The starting design was an 87-residue minibinder of three helices, modelled against an ESAT-6-like protein from an unclassified Oribacterium. Structures and binding effects were all predicted by computation, and none was measured.

Target sequence: MSMFRVNASTLRSQAEQLSTLNESFKTQISNLNDKENALSNMWEGEARNAFHNAFQADKAQFDVFYQGIKNFITTLENDAAEYEKAEAQNLSTAQTRKA

Starting design: DLIDAMKEAMKLLEELEELLKNNEDVKEDIKELIKRYRRIERRVKRIVKIFDKLEKALENGGDDDDEVDEAIEELEEMIKDDKEEKK

Predicted structure:
Amino acid sequence: MSMFRVNASTLRSQAEQLSTLNESFKTQISNLNDKENALSNMWEGEARNAFHNAFQADKAQFDVFYQGIKNFITTLENDAAEYEKAEAQNLSTAQTRKA
Amino acid sequence: DLIDAMKEAMKLLEELEELLKNNEDVKEDIKELIKRYRRIERRVKRIVKIFDKLEKALENGGDDDDEVDEAIEELEEMIKDDKEEKK
């Protein structure tokens, strides 16, 4: 297994799956935020403000993580593109040398 | 739901870690992402429980001040626990 062959198609498929899951995460966090806003509108005062502010701090951390995953997916896609480019050059070289 | 989606994402990251194990920089990035996902999963589980408690307390009217205070204390304790993990 030391020479497991990673092909770009497998890497792209997994990057796409992770992207789908990350967008679902963002949507679900947005739904959770909508619920927090609805709940915090049901009362007023310092307790309401403390609850709202504490959740907004957590949401900011979740948003940063969403971007971190997005950045990682870009890295995966760039790696896949470089692998495809190298394979295309090897194939073209082999075909051209047939003389 | 959200928890299920997060579990699926962590499983996919574990598969990527194995697939890319010969790329040491990417492998370490994946390990860190899985660790962050687990921390966020624990926080989301607690937040959902807190929201459920608060929703019931606020819909029931005048009996809900103690439940509201408890929900806030749970959220603040969750933030404090997070700081202790980083020491």

The binder lay along a largely helical, hydrophobic face of the target. Helix 1 ran past target L11, L18, L21 and F25. Helix 2 followed target F72, F65, F62, F55 and F51 toward W43, and formed salt bridges from binder R43 to target D58 and from binder E55 to target K35. Helix 3 made a smaller contact around target A47, F51 and A54. All substitutions below refer to the binder.

## Design 1: F51M

F51M, in helix 2, was predicted to improve binding over the starting design. The phenylalanine had rested against target L32, K35, E36, L39, F51 and F55, and methionine kept all but F55. The gain therefore did not come from added contacts; a flexible hydrophobic chain may have fitted this site more easily than a rigid ring. Design 1 became the current lead.

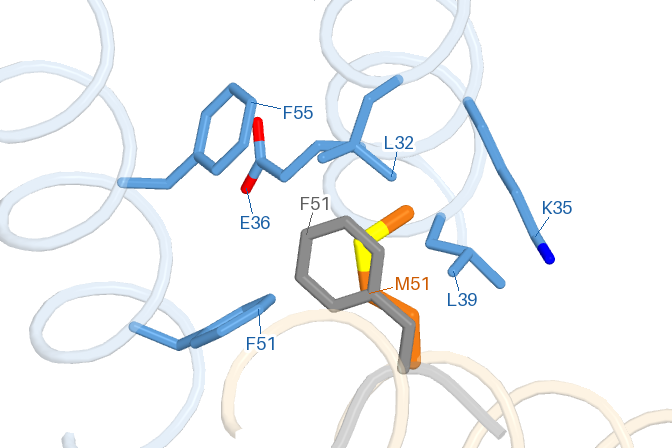
F51M beside target L32, K35, E36, L39, F51 and F55, with the old side chain in gray, the new one in orange and target residues in blue. These views use one predicted model apiece and draw its polar contacts as dashes; the text counts only contacts that most of the models share.

## Design 2: I30M/R36Y/I72V

I30M/R36Y/I72V was predicted to bind more weakly than the current lead and was dropped. In helix 2, positions 30 and 36 still met target F72 and F65, respectively. In helix 3, the shorter valine only grazed target A47, where isoleucine had packed. That looser fit may have contributed, but the substitutions were not separated.

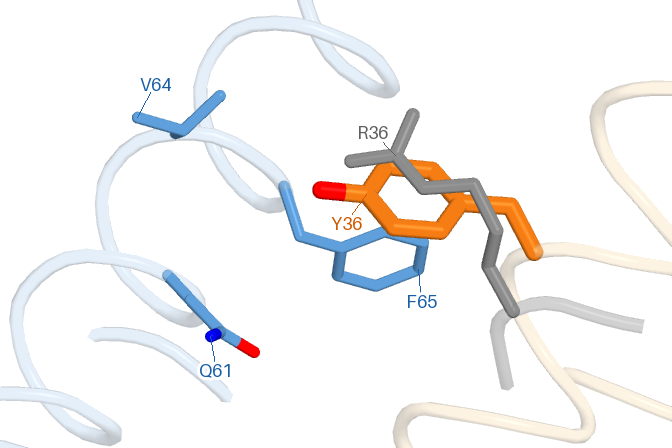
R36Y near target Q61, V64 and F65.

## Design 3: L75V/E76M

The helix 3 pair L75V/E76M was expected to enhance affinity. Valine preserved the leucine's contacts with target A47 and F51, while methionine reached A47 from a position where glutamate had made no lasting contact. Extra nonpolar cover for this alanine is a plausible explanation, although neither substitution was tested alone. Both were carried forward in the current lead.

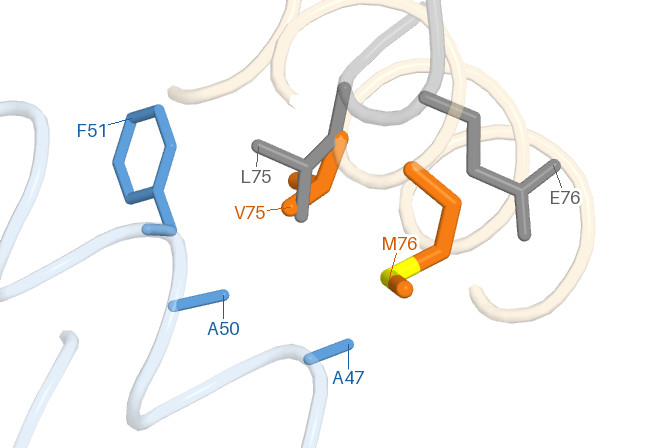
L75V/E76M with target A47, A50 and F51.

## Design 4: M6E/I47A

M6E/I47A was far inferior by the score and was rejected. In helix 1, glutamate stayed against target F25, placing a charge where methionine had offered a nonpolar surface. In helix 2, alanine kept target F55 and met F51, but lost the isoleucine's reach to D58 and F62. Either the charge or the lost bulk could have been responsible.

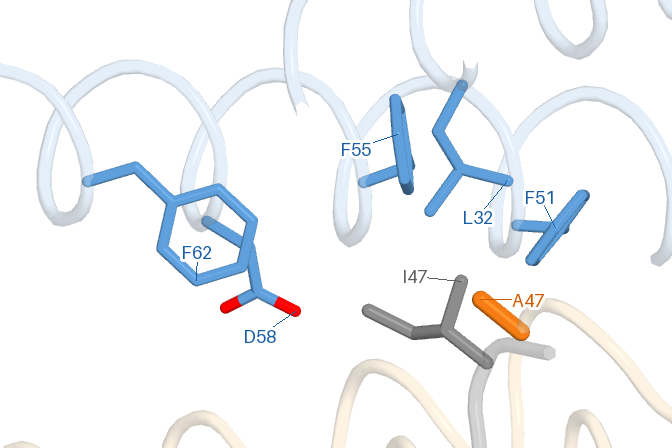
I47A among target L32, F51, F55, D58 and F62.

## Design 5: L20F

L20F, in helix 1, left predicted binding essentially unchanged. The ring kept the leucine's contact with target L11 and added L76, while binder V26 lost target F72. The larger side chain seemed to fit without a net benefit and was not retained.

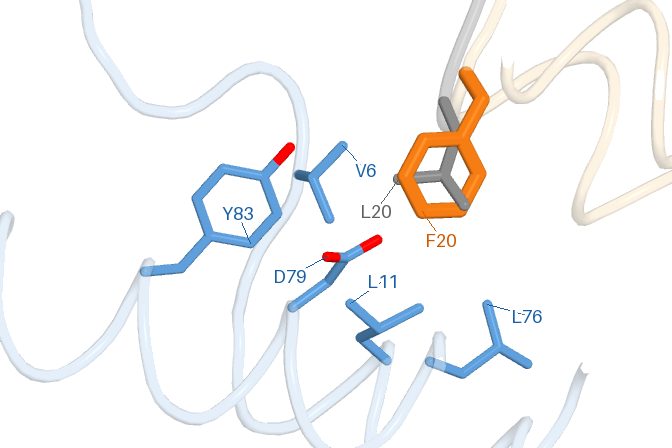
L20F near target V6, L11, L76, D79 and Y83.

## Design 6: R43G/I50L/K80A

R43G/I50L/K80A was predicted to impair binding severely and was discarded. Glycine removed both the packing and the salt bridge between binder R43 and target D58. Position 50, also in helix 2, kept target F51, and position 80 in helix 3 had no regular contact before or after. R43G was the likeliest cause, since glycine also tends to destabilize helices, but it was not isolated.

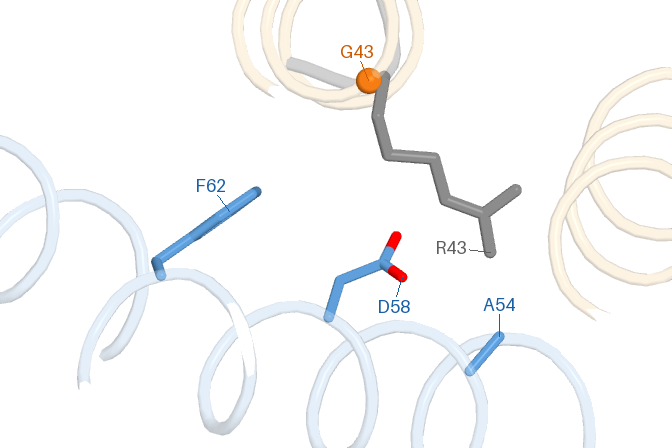
R43G opposite target A54, D58 and F62.

## Design 7: N22D/E84K

N22D/E84K scored about level with the current lead, which stayed in place. Neither the loop asparagine nor the helix 3 glutamate had engaged the target consistently. Afterwards, aspartate only brushed target M3 and lysine found no partner, so the altered charges probably lay too far out to matter.

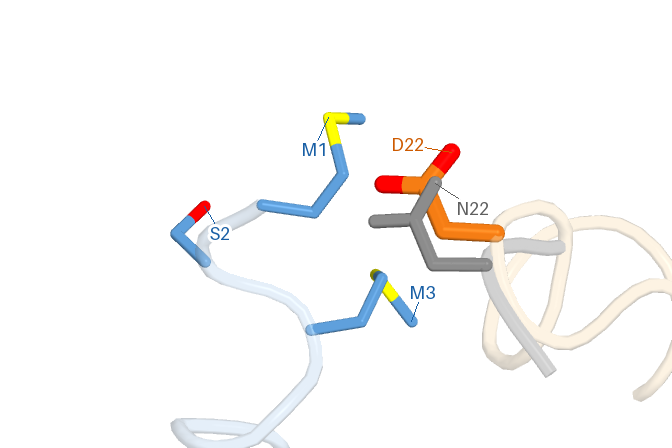
N22D near target M1, S2 and M3.

## Design 8: R36E

R36E was predicted to be about neutral for binding. Glutamate lay against target F65 as arginine had, suggesting that this helix 2 contact relied on the side chain's carbon stem more than on the sign of its charge. Arginine was kept.

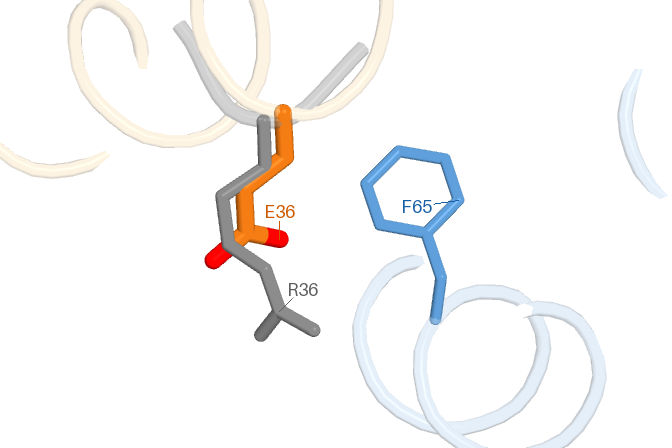
R36E beside target F65.

## Design 9: A5V/I50L/I72E

A5V/I50L/I72E was predicted to bind more tightly. In helix 1, alanine had only skimmed target L21 and Q28, whereas valine settled against L21, S24 and F25. Position 50 kept target F51. In helix 3, glutamate retained the isoleucine's contact with target A47 and also packed against W43 and hydrogen-bonded to it, a pairing suited to a carboxylate and an indole NH.

Elsewhere, binder L2 lost a backbone hydrogen bond to target Q28 but gained contact with I29. The fuller packing and the new hydrogen bond may both have helped, though their shares were unresolved. All three substitutions entered the current lead.

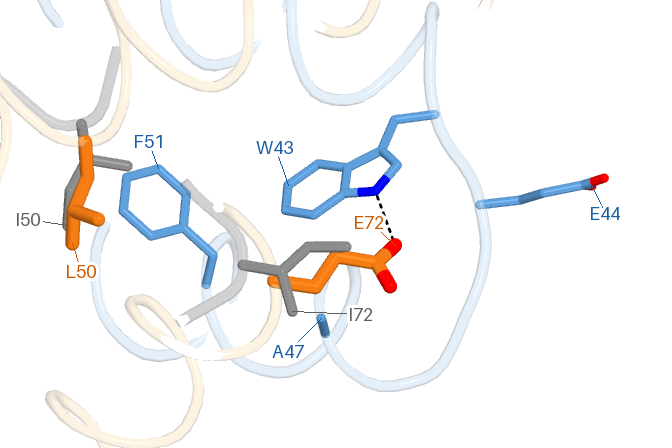
I72E and I50L with target W43, E44, A47 and F51.

## Design 10: E8V/R36E/I47R

No appreciable change in affinity was expected from E8V/R36E/I47R, and it was not adopted. Position 8 in helix 1 still met target L21, and position 36 still met F65. Arginine at 47 exchanged target F55 for F51 and formed a salt bridge with D58, while binder R43 stopped packing against that aspartate. The new ion pair may simply have offset the lost packing.

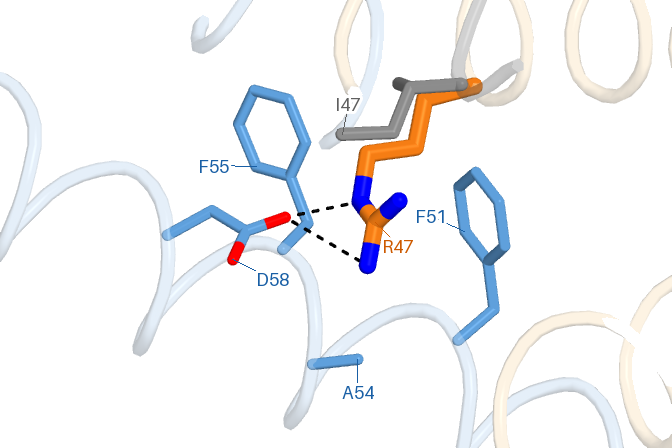
I47R among target F51, A54, F55 and D58.

## Design 11: L12V/Y37G/D66E

L12V/Y37G/D66E was on a par with the current lead by the score and did not replace it. Valine in helix 1 kept target Q17 and L18 but lost Q14. Glycine in helix 2 gave up the tyrosine's hold on target I69 and scarcely met F65. Position 66 in helix 3 remained out of contact. Binder L13 gained target L18 and I69, and binder L33 gained F65, perhaps compensating.

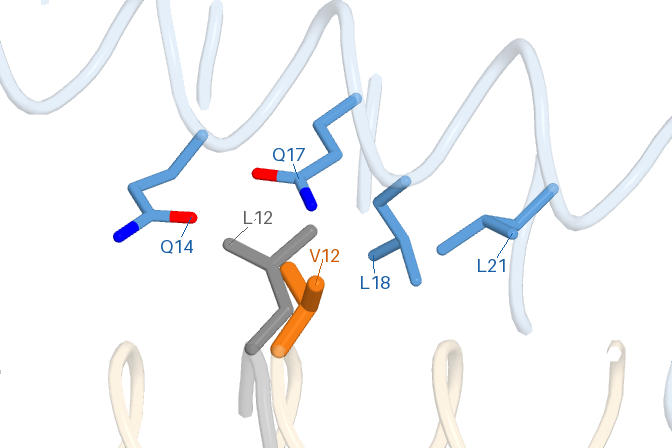
L12V beside target Q14, Q17, L18 and L21.

## Design 12: M6I

M6I had little effect on predicted binding and was set aside. Isoleucine took over the methionine's contact with target F25. Together with Design 4, this suggested that the position accepted different hydrophobic shapes but might not accept a charge.

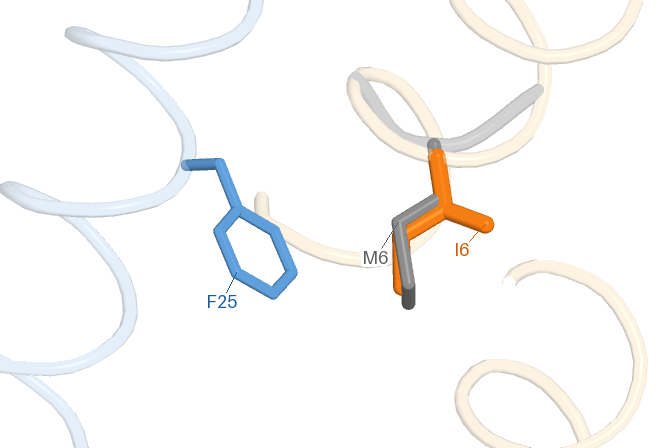
M6I against target F25.

## Design 13: Y37G

Y37G alone was predicted to bind about as well as the current lead, which was kept. As in Design 11, packing on target F65 and I69 largely vanished from position 37, and binder L13 and L33 picked up those residues. The tyrosine thus appeared dispensable, possibly because nearby leucines could cover the same surface.

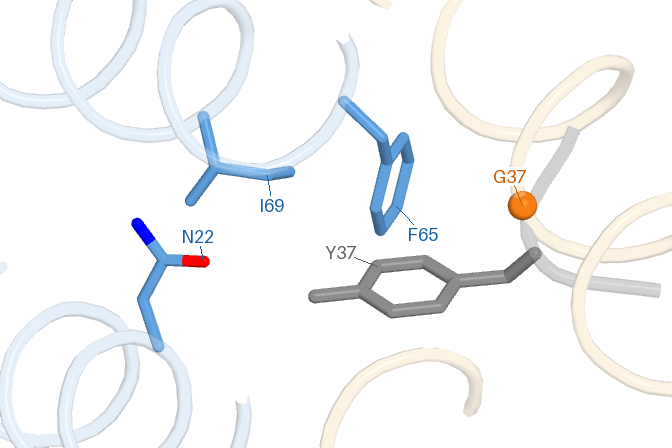
Y37G opposite target N22, F65 and I69.

## Design 14: A9S/L33F

With A9S/L33F, expected affinity hardly moved. In helix 1, the polar serine made only glancing contact with target L21, on which alanine had packed. In helix 2, phenylalanine kept the leucine's partners, target I69 and F72, and added F65 and G68. The effects may have cancelled or both been small, and neither substitution was retained.

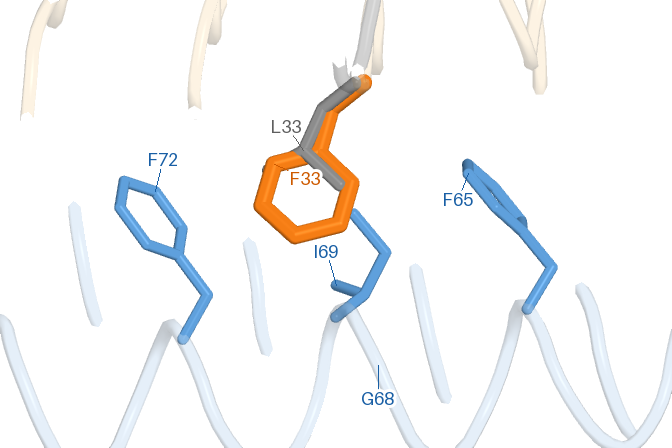
L33F among target F65, G68, I69 and F72.

## Design 15: I30R/Y37W

I30R/Y37W was expected to reduce affinity and was rejected. Arginine still met target F72, and tryptophan still met F65 and I69, so these contacts did not explain the decline. A charge beside F72 or crowding by the larger ring might have; binder L19 and L20 also changed partners in helix 1.

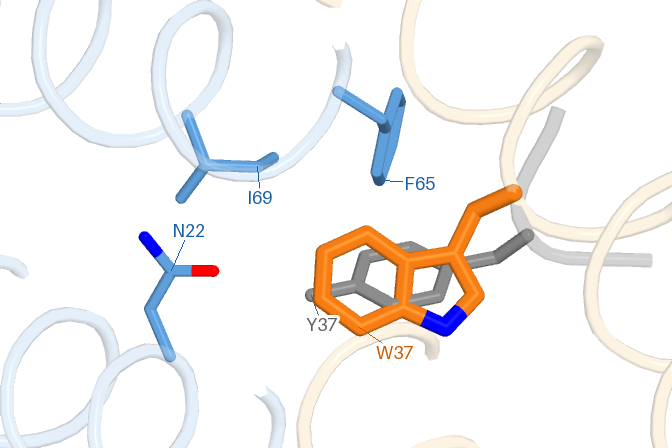
Y37W near target N22, F65 and I69.

## Design 16: L2R/L20I/I30L

L2R/L20I/I30L was predicted to bind far more weakly and was abandoned. L2 had covered target F25, Q28 and I29 at the start of helix 1; arginine lost these and lay near the like charge of target K35. Isoleucine at 20 loosened the contact with target V6 and L11, while position 30 kept F72. Lost packing at both ends of helix 1, together with repulsion, probably accounted for the drop.

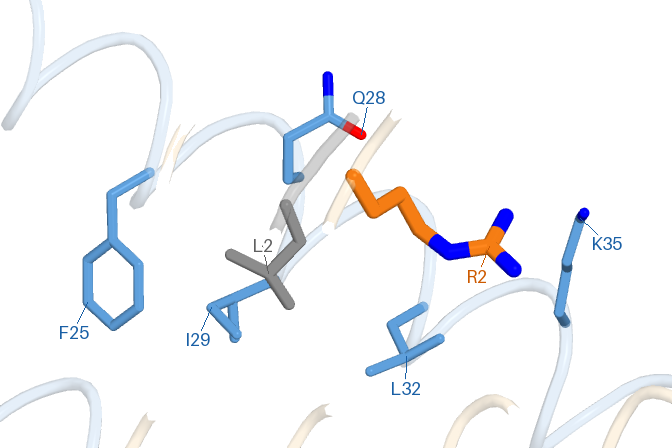
L2R near target F25, Q28, I29, L32 and K35.

## Design 17: Y37M

Y37M was neither superior nor inferior by the score, leaving the current lead unchanged. Methionine kept target F65 but lost I69, and binder L13 gained target L18. Like the glycine result, this indicated that position 37 did not need an aromatic ring.

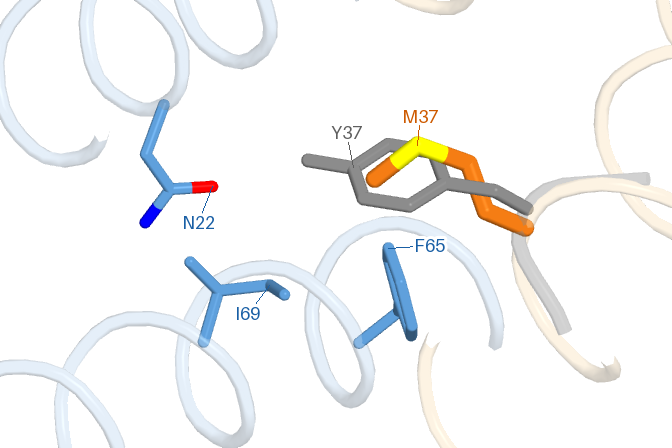
Y37M near target N22, F65 and I69.

## Design 18: L2A/Y37R/I40T

A large loss of affinity was predicted for L2A/Y37R/I40T, which was not kept. Alanine retained target Q28 but no longer reached F25 or I29, and arginine kept F65 but lost I69. Threonine at 40 in helix 2 lost target F65 and set a hydroxyl beside F25 and F62. Thinner nonpolar cover over these phenylalanines was a likely cause, although the new charge at 37 could also have contributed.

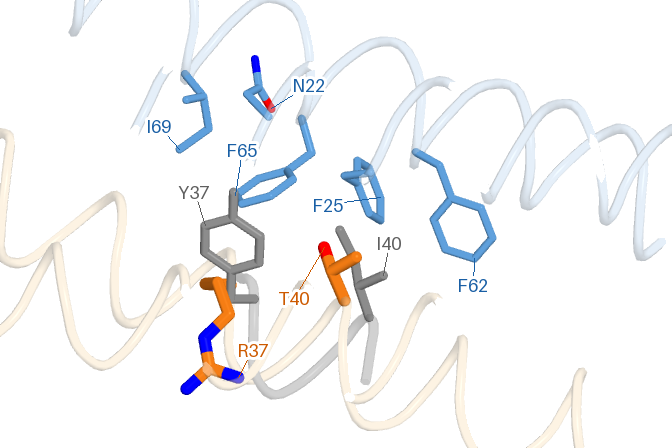
I40T and Y37R with target N22, F25, F62, F65 and I69.

## Design 19: L20F/Y37G/R43G

L20F/Y37G/R43G was predicted to impair binding and was rejected. Phenylalanine kept target L11 and traded V6 for L76, position 37 again withdrew from F65 and I69, and position 43 lost its packing and salt bridge with D58. L20F had been neutral on an earlier lead and Y37G on this one, which pointed to R43G, although two glycines in one helix may have compounded the cost.

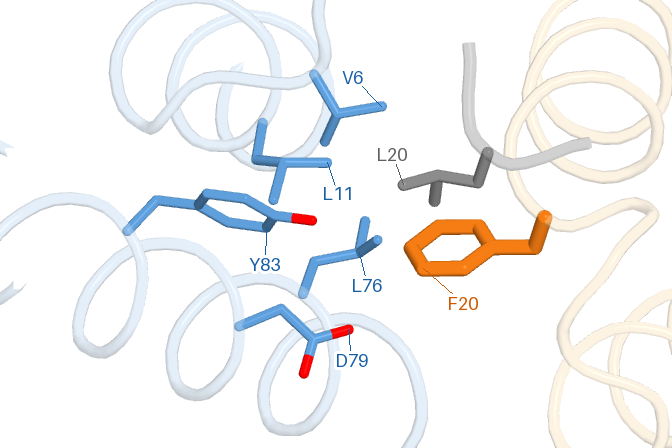
L20F with target V6, L11, L76, D79 and Y83.

## Final design and target preferences

Design 9 was the best overall, carrying A5V/I50L/F51M/I72E/L75V/E76M relative to the start. It was far superior to the starting design by the score, and its interface was predicted with confidence.

Final design: DLIDVMKEAMKLLEELEELLKNNEDVKEDIKELIKRYRRIERRVKRIVKLMDKLEKALENGGDDDDEVDEAEEEVMEMIKDDKEEKK

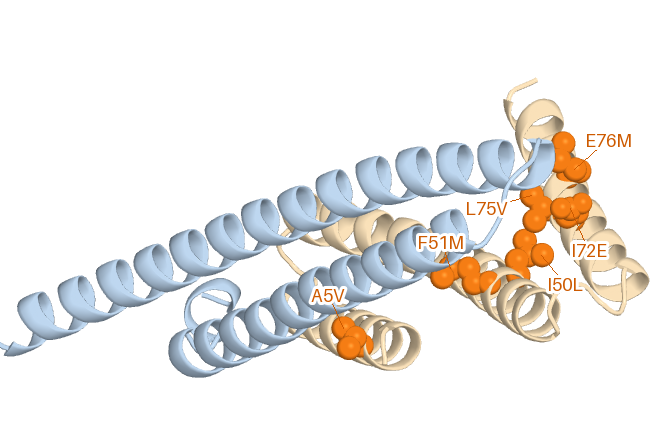
The final complex, with the target in pale blue, the binder in pale orange and side chains that differ from the start as orange spheres.

The predictions favored continuous hydrophobic cover of the target's helical face. Binder L2, V5, M6 and I40 surrounded target F25, binder L19 and L20 covered target V6 and L11, and binder I30 and L33 lay on target F72. Methionine was preferred to phenylalanine at binder position 51, near target L32 and L39, the only gain traced to a single substitution. Around target A47 and F51, the favored designs used aliphatic side chains at binder positions 50, 75 and 76. The preferred polar residues had specific partners: binder R43 for target D58 and binder E72 for target W43.

The predictions argued against glycine at binder position 43, arginine or alanine at 2, glutamate at 6, threonine at 40, alanine at 47 and replacement of I30, although each was tested only in combination. Position 36 tolerated charge reversal, position 37 accepted glycine or methionine, and arginine at 47 was tolerated in a design where it paired with target D58. Extra aromatic bulk at positions 20, 33 and 37 brought no predicted benefit in the designs tried.